# Mutations in a minibinder directed at S-adenosylmethionine decarboxylase proenzyme

A tyrosine on a β-strand was the most distinctive residue of the site on the target, the S-adenosylmethionine decarboxylase proenzyme from Chloroflexota. In the starting model, a 93-residue minibinder laid its second helix over this ring and paired its first strand with the strand that bore it.

Target sequence: MTVQVNTLKLGEHFICDLSDCDRELLLDAERASELFTRAVDESGLTIVNKGFYKFNPHGFTCFLLLAESHASLHAWPEYGYCAIDLFTCNLSLDISPLVGRLQELFGAKHCSVYHLDRAAEVREPVLI

Starting binder sequence: MRASREELRRLNPYQLLAVLEEFSSELRRRLDEALKPLGADVSMIFLRASEDGVKIYVFYGGRSEVKGEVSDLLDEALEAVVRYVVEKVREEQ

Predicted starting complex, target first:
Amino acid sequence: MTVQVNTLKLGEHFICDLSDCDRELLLDAERASELFTRAVDESGLTIVNKGFYKFNPHGFTCFLLLAESHASLHAWPEYGYCAIDLFTCNLSLDISPLVGRLQELFGAKHCSVYHLDRAAEVREPVLI
Amino acid sequence: MRASREELRRLNPYQLLAVLEEFSSELRRRLDEALKPLGADVSMIFLRASEDGVKIYVFYGGRSEVKGEVSDLLDEALEAVVRYVVEKVREEQ
Repeated sequence: MTVQVNTLKLGEHFICDLSDCDRELLLDAERASELFTRAVDESGLTIVNKGFYKFNPHGFTCFLLLAESHASLHAWPEYGYCAIDLFTCNLSLDISPLVGRLQELFGAKHCSVYHLDRAAEVREPVLI
Repeated sequence: MRASREELRRLNPYQLLAVLEEFSSELRRRLDEALKPLGADVSMIFLRASEDGVKIYVFYGGRSEVKGEVSDLLDEALEAVVRYVVEKVREEQ
């Protein structure tokens, strides 16, 4: 086992934009939220709790509390746009299959994904 | 917005995201123009920043993928990525 002591990561942050989505799906907030929830679950992430809020006249937010952190979806049907945010402490996770699945389900013509490391260099645990 | 390798290393996460987003947006615009004659459509652009540079994944068609890496997000890097992706798409056709 090779250890890189000076590059310890505590988490990874994925920011995903889905563009030119199926607007009729985004207007059906309950269904769209369920599709998001199911895709996250099927990717092997453990969902602990869910928040969902439907805005007037349209749009919604879905937030999934995960054992590994969180995933969220904000939908703007009027722009055919979804903003997706995923933070995970599972450093072995390849997110591209999940994002590709979401792009397919939401009918997004375009998708952009940004991967940012969220870590301070952790020297050693503090003795308590 | 443009950033050298040294500038990228000094950005906080929000600044880094802004630079990545702008690079991705311009990359998509140029690829859309260059790939239109080839009948190819870009479905996903995935950018991963690290200390060594930026890994770039461009997905097109159903399951086709082009992978690259640049050390900075300057105009020369953008131009090189566009040329490389176009070359790979042509080779697959």

All structures and outcomes described here were computed predictions, and none was measured in a laboratory. Each candidate was made from, and compared with, the working design, meaning the best design up to that point.

## V42I

The predicted effect of V42I on binding was detrimental. This binder loop residue only grazed target K109 and H110, whether valine or isoleucine, so the contacts did not explain the loss. The starting design was retained.

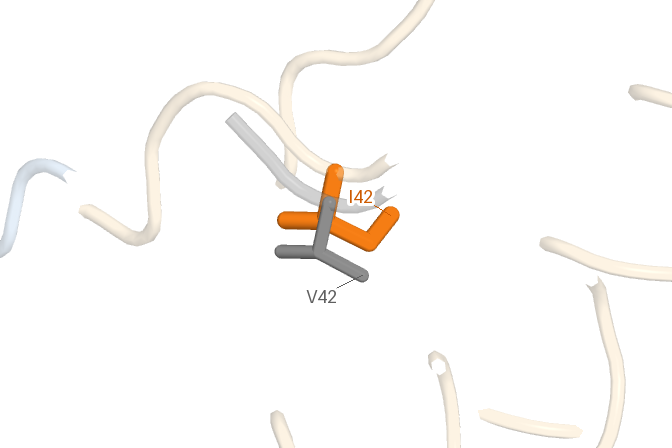
V42I is shown with no target residue near enough to draw, in the close-up scheme of gray for the old side chain, orange for the new and blue for the target. Dashes in these pictures mark polar contacts in a single prediction; the text counts only contacts that most of the models share.

## F46E

With F46E introduced, binding was expected to weaken. On the binder's first strand, phenylalanine had rested against target F14, I95, S96, V113 and H115. The mutant adopted a different pose, in which the glutamate formed a salt bridge with target K50 and lay near the like-charged E34. The largely nonpolar patch probably accommodated a charge poorly, and the mutation was discarded.

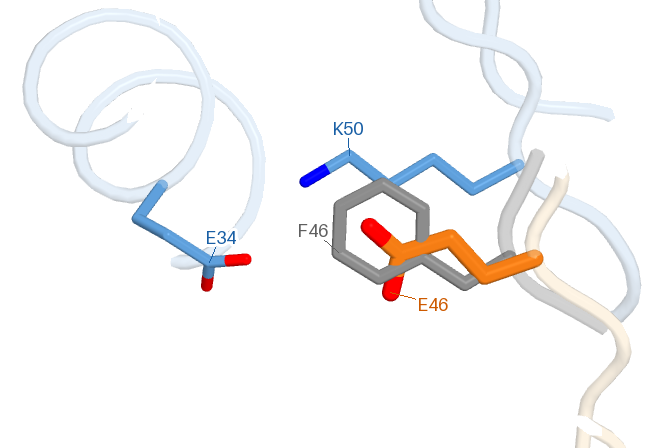
F46E is shown with target E34 and K50, the old binder superimposed on the new pose.

## L47E

For L47E, the computed verdict on binding was severe impairment. The leucine had made backbone hydrogen bonds with target V113 and H115 while its side chain met the central tyrosine, Y114. The mutant could not be placed reliably, perhaps because strand pairing would have buried a carboxylate. Leucine was kept.

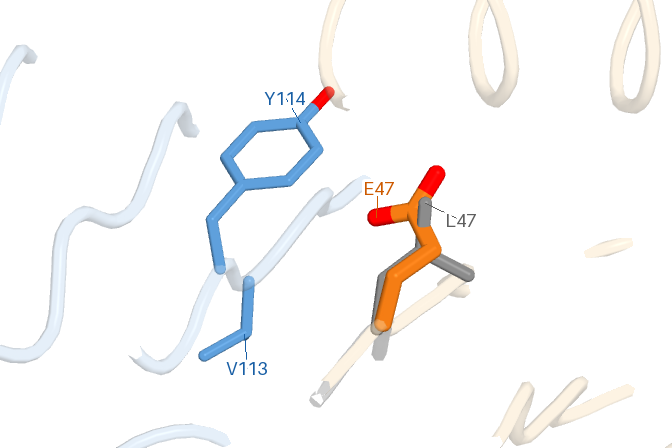
L47E is shown with target V113 and Y114, the variant superimposed on the earlier pose.

## F46L

For the binder carrying F46L, predicted association was favored over the working design. Of the phenylalanine's partners, leucine kept only target V113, while binder R48 exchanged a hydrogen bond to target H115 for a salt bridge with D117. Reduced packing did not explain the gain, although the new charge pair may have contributed. F46L was carried forward.

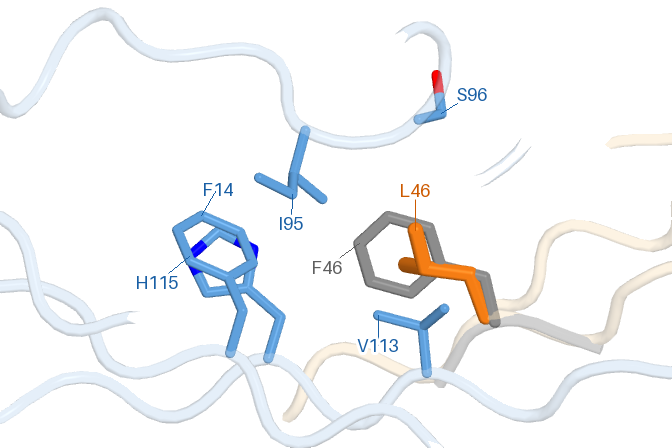
F46L is shown with target F14, I95, S96, V113 and H115.

## E92S

In the E92S variant, the modelled interaction was preserved. Neither residue at this position in the binder's third helix made lasting contact with the target, and the mutation was not adopted.

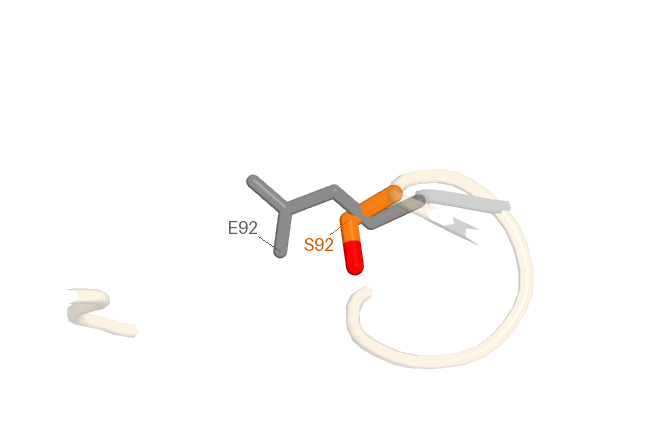
E92S is shown with no target residue near enough to draw.

## L16K+E21Q+L46W

L16K+E21Q+L46W read as a probable gain in predicted affinity. On the binder's strand, tryptophan extended beyond target V113 to F14, S96, V99 and H115, and hydrogen-bonded to the histidine. On the helix, Q21 stayed against target Y114 while removing a negative charge near target D17, and K16 gave up the leucine's contact with target L116.

Binder R28 also lost its hydrogen bond to the target C111 backbone, and binder M44 its contact with V99. Broader packing and reduced repulsion plausibly outweighed these losses, but no single mutation could be credited. All three entered the working design.

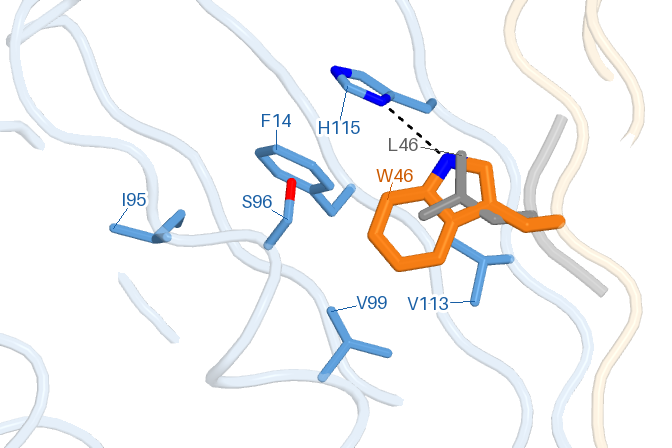
L46W is shown with target F14, I95, S96, V99, V113 and H115.

## L17F+R28I+R48K

The effect of L17F+R28I+R48K on computed binding was strongly detrimental. On the binder's helix, F17 still met target I15 and Y114, and I28 still met H110. On the strand, K48 remained against target H115 but lacked the salt bridge to D117. New hydrogen bonds from binder S24 and D32 to target S112 and H110, respectively, did not compensate. The loss could not be assigned to one mutation, and the set was dropped.

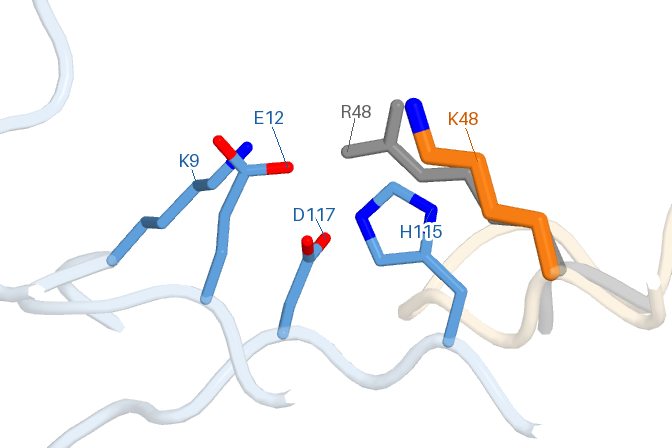
R48K is shown with target K9, E12, H115 and D117.

## Q21L+I45F+W46L

With Q21L+I45F+W46L introduced, binding was predicted to weaken greatly. Binder L21 retained target Y114, and F45 retained both the contact with H110 and the backbone bonds to C111 and V113. Position 46, however, withdrew to V113 alone and lost its hydrogen bond to H115.

This was the most visible loss, though the other mutations may have shared the blame. Binder P13 gained contact with target R118, and S24 a hydrogen bond to Y114, but the working design stood.

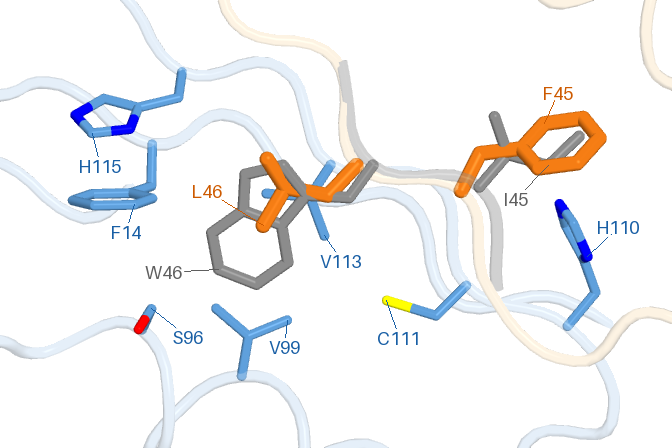
W46L and I45F are shown with target F14, S96, V99, H110, C111, V113 and H115.

## S24V

For S24V, the predicted verdict was a large impairment of binding. Both side chains lay against target Y114 from the binder's second helix, and binder R28 regained its bond to the target C111 backbone, so the contacts offered no clear cause. A nonpolar, β-branched residue may have suited this helical position poorly. Serine was retained.

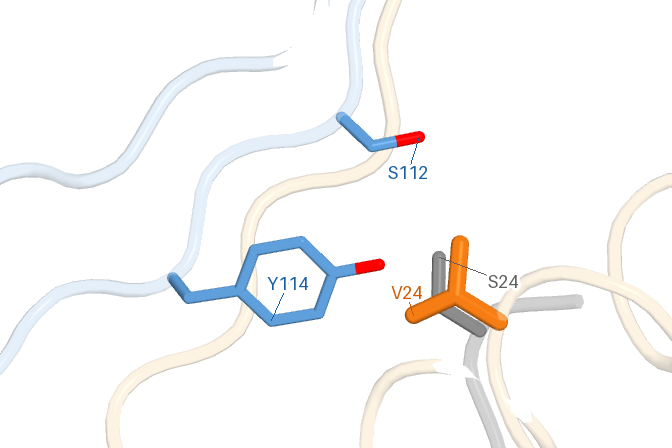
S24V is shown with target S112 and Y114.

## R48L

For the binder carrying R48L, modelled association was strongly disfavored relative to the working design. Leucine preserved this strand position's contact with target H115 but could not form the salt bridge with D117. The positive charge therefore appeared valuable despite the nearby target K9, and arginine was kept.

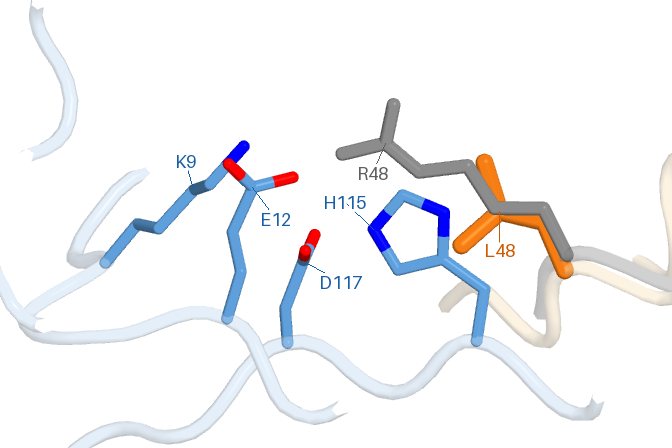
R48L is shown with target K9, E12, H115 and D117.

## P13K+L17A+L20Q

In the P13K+L17A+L20Q variant, the predicted interaction was greatly weakened. Along the binder's second helix, P13 had skimmed target L116, L17 had covered I15 and Y114, and L20 had also met Y114. The mutant yielded no trustworthy arrangement of the complex. Loss of the nonpolar cover over the tyrosine was a plausible cause, although the mutations were not separated. None was kept.

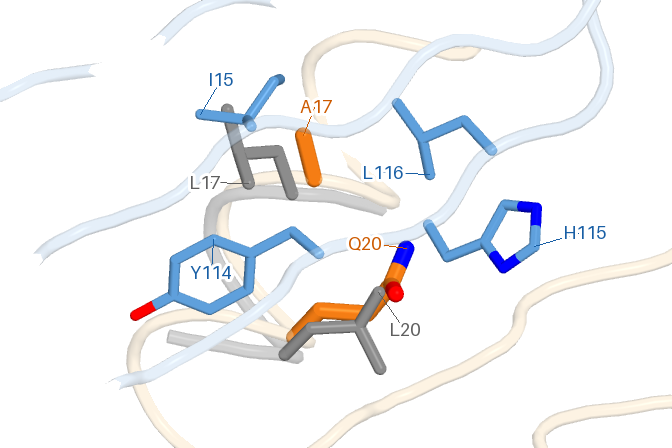
L20Q and L17A are shown with target I15, Y114, H115 and L116.

## S24N

S24N read as a likely gain in computed affinity. Asparagine maintained the serine's packing against target Y114 and added hydrogen bonds to S112 and Y114, while binder P13 came to rest on target R118. The longer amide side chain probably reached polar partners that serine engaged less readily and valine could not satisfy. S24N joined the working design.

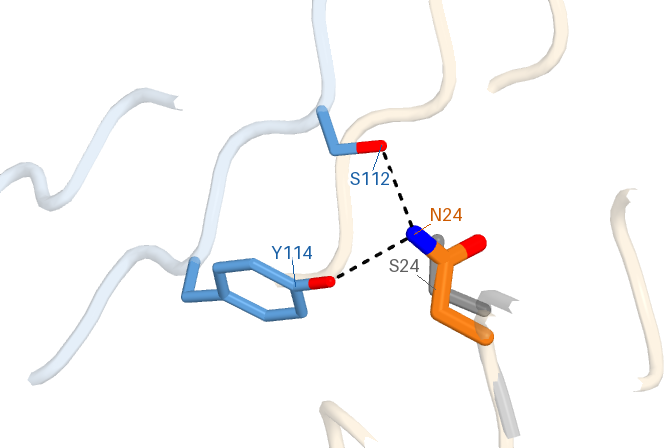
S24N is shown with target S112 and Y114.

## V19A+W46P+K88E

The expected effect of V19A+W46P+K88E on binding was severely detrimental. No dependable pose emerged. Binder V19 and K88, in the second and third helices, had made no persistent target contact, whereas W46 had spanned the patch around target F14 and V113. Proline removed that ring and tends to distort strands, making it the likeliest cause, though an unproven one. The candidate was rejected.

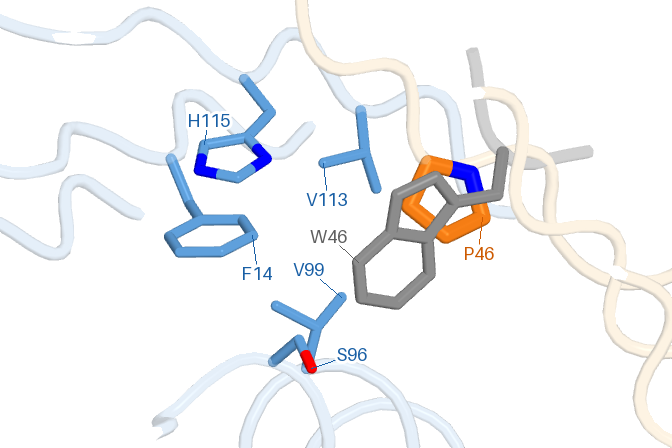
W46P is shown with target F14, S96, V99, V113 and H115.

## R48K

With R48K introduced alone, binding was predicted to stay about the same. In this working design, the arginine formed salt bridges with target E12 and D117 and a hydrogen bond to H115, whereas lysine kept only the packing against H115.

Taken with R48L, this suggested that positive charge mattered more than any particular bridge. It also cast suspicion on L17F or R28I in the earlier combination, although that candidate lacked N24. Arginine was retained.

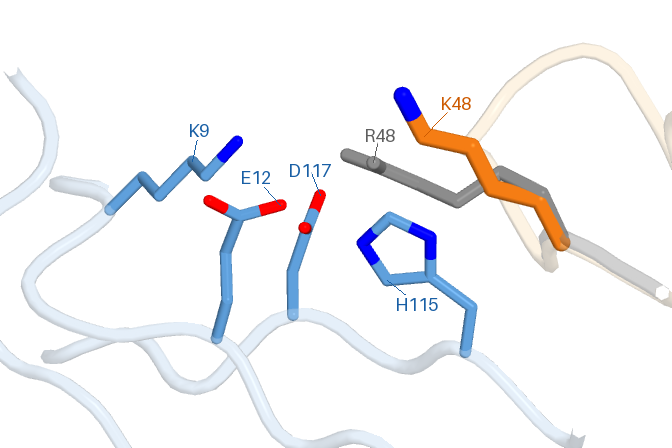
R48K is shown with target K9, E12, H115 and D117.

## L20I+I45S+A49T

For L20I+I45S+A49T, the modelled verdict on binding was major impairment. Binder I20 still touched target Y114, and both strand positions kept their backbone bonds. S45 added a hydrogen bond to target S112, T49 met L116, and the binder's V42 gained a backbone hydrogen bond to H110, while P13 left target R118.

These contacts did not account for so large a loss. Removing nonpolar bulk at position 45 or adding β-branching to the helix may have been costly. The working design was unchanged.

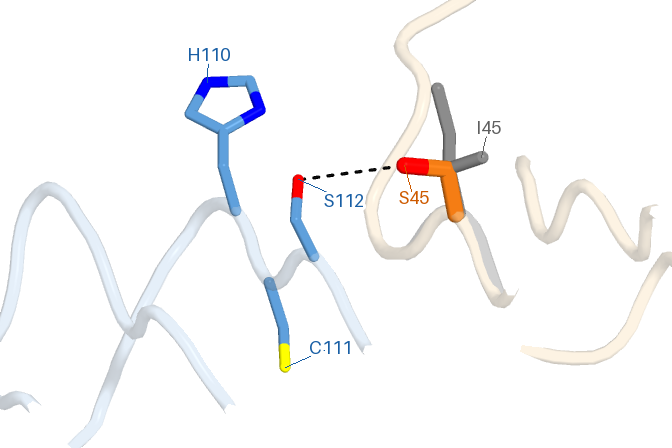
I45S is shown with target H110, C111 and S112.

## N24S+S64N+L74E

For the binder carrying N24S+S64N+L74E, predicted association was disfavored relative to the working design. Reverting to serine removed the hydrogen bonds to target S112 and Y114. Binder P13 and L47 also lost their packing against target R118 and Y114, respectively, and R28 its hydrogen bond to H110.

Positions 64, in the binder's third strand, and 74, in a loop, had no stable target contact before or after. The reversion was thus the probable cause, consistent with S24N alone, and the set was discarded.

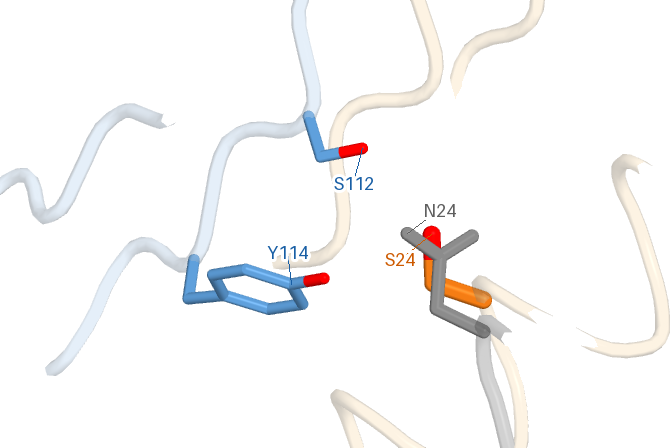
N24S is shown with target S112 and Y114.

## P13A

In the P13A variant, the computed interaction was essentially preserved. Proline, early in the binder's second helix, had rested on target R118, whereas alanine only brushed L116, D117 and R118. That peripheral contact seemed to contribute little, and proline stayed.

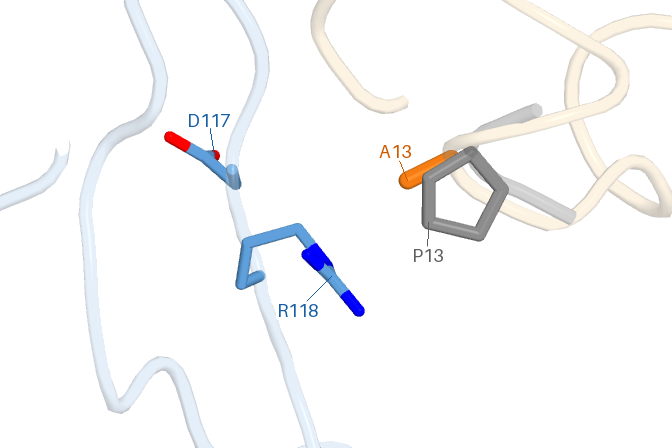
P13A is shown with target D117 and R118.

## The final design: L16K+E21Q+S24N+F46W

The best design overall carried L16K+E21Q+S24N+F46W. It was predicted to bind far better than the starting design, and its interface was modelled with confidence.

Final binder sequence: MRASREELRRLNPYQKLAVLQEFNSELRRRLDEALKPLGADVSMIWLRASEDGVKIYVFYGGRSEVKGEVSDLLDEALEAVVRYVVEKVREEQ

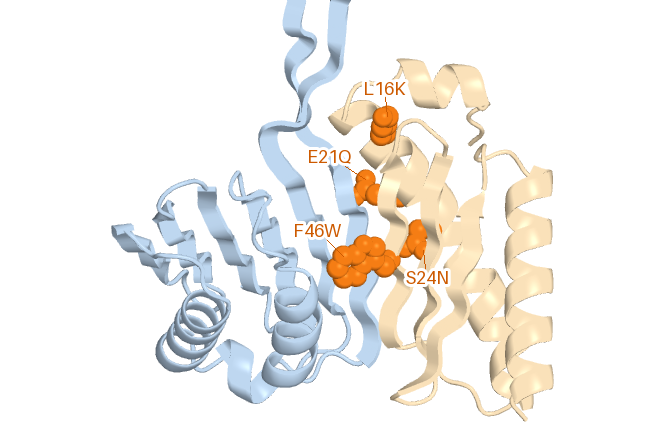
The whole final complex is shown with the target in pale blue, the binder in pale orange and the side chains that differ from the start as orange spheres.

## What the predictions favored

The predictions favored a binder strand whose backbone, at positions 43, 45, 47 and 49, paired with target C111, V113 and H115. Along it, they preferred leucine to glutamate at 47 and a positive side chain, arginine or lysine, at 48 near target E12 and D117. Position 46 suited a hydrophobic residue. Tryptophan served in the best design, but its contribution was never isolated, and leucine's advantage over phenylalanine indicated that size alone was not decisive.

On the binder's helix, the favored arrangement surrounded target Y114 with leucines at 17 and 20, a neutral glutamine at 21, and an asparagine at 24 that bonded to both S112 and Y114. Positions 13 and 92 tolerated the single mutations tried.

The predictions argued against glutamate at 46 or 47, valine at 24, leucine at 48 and isoleucine at 42. Combined mutations suggested, less certainly, avoiding proline in the pairing strand and leaving binder L17, L20 and I45 intact.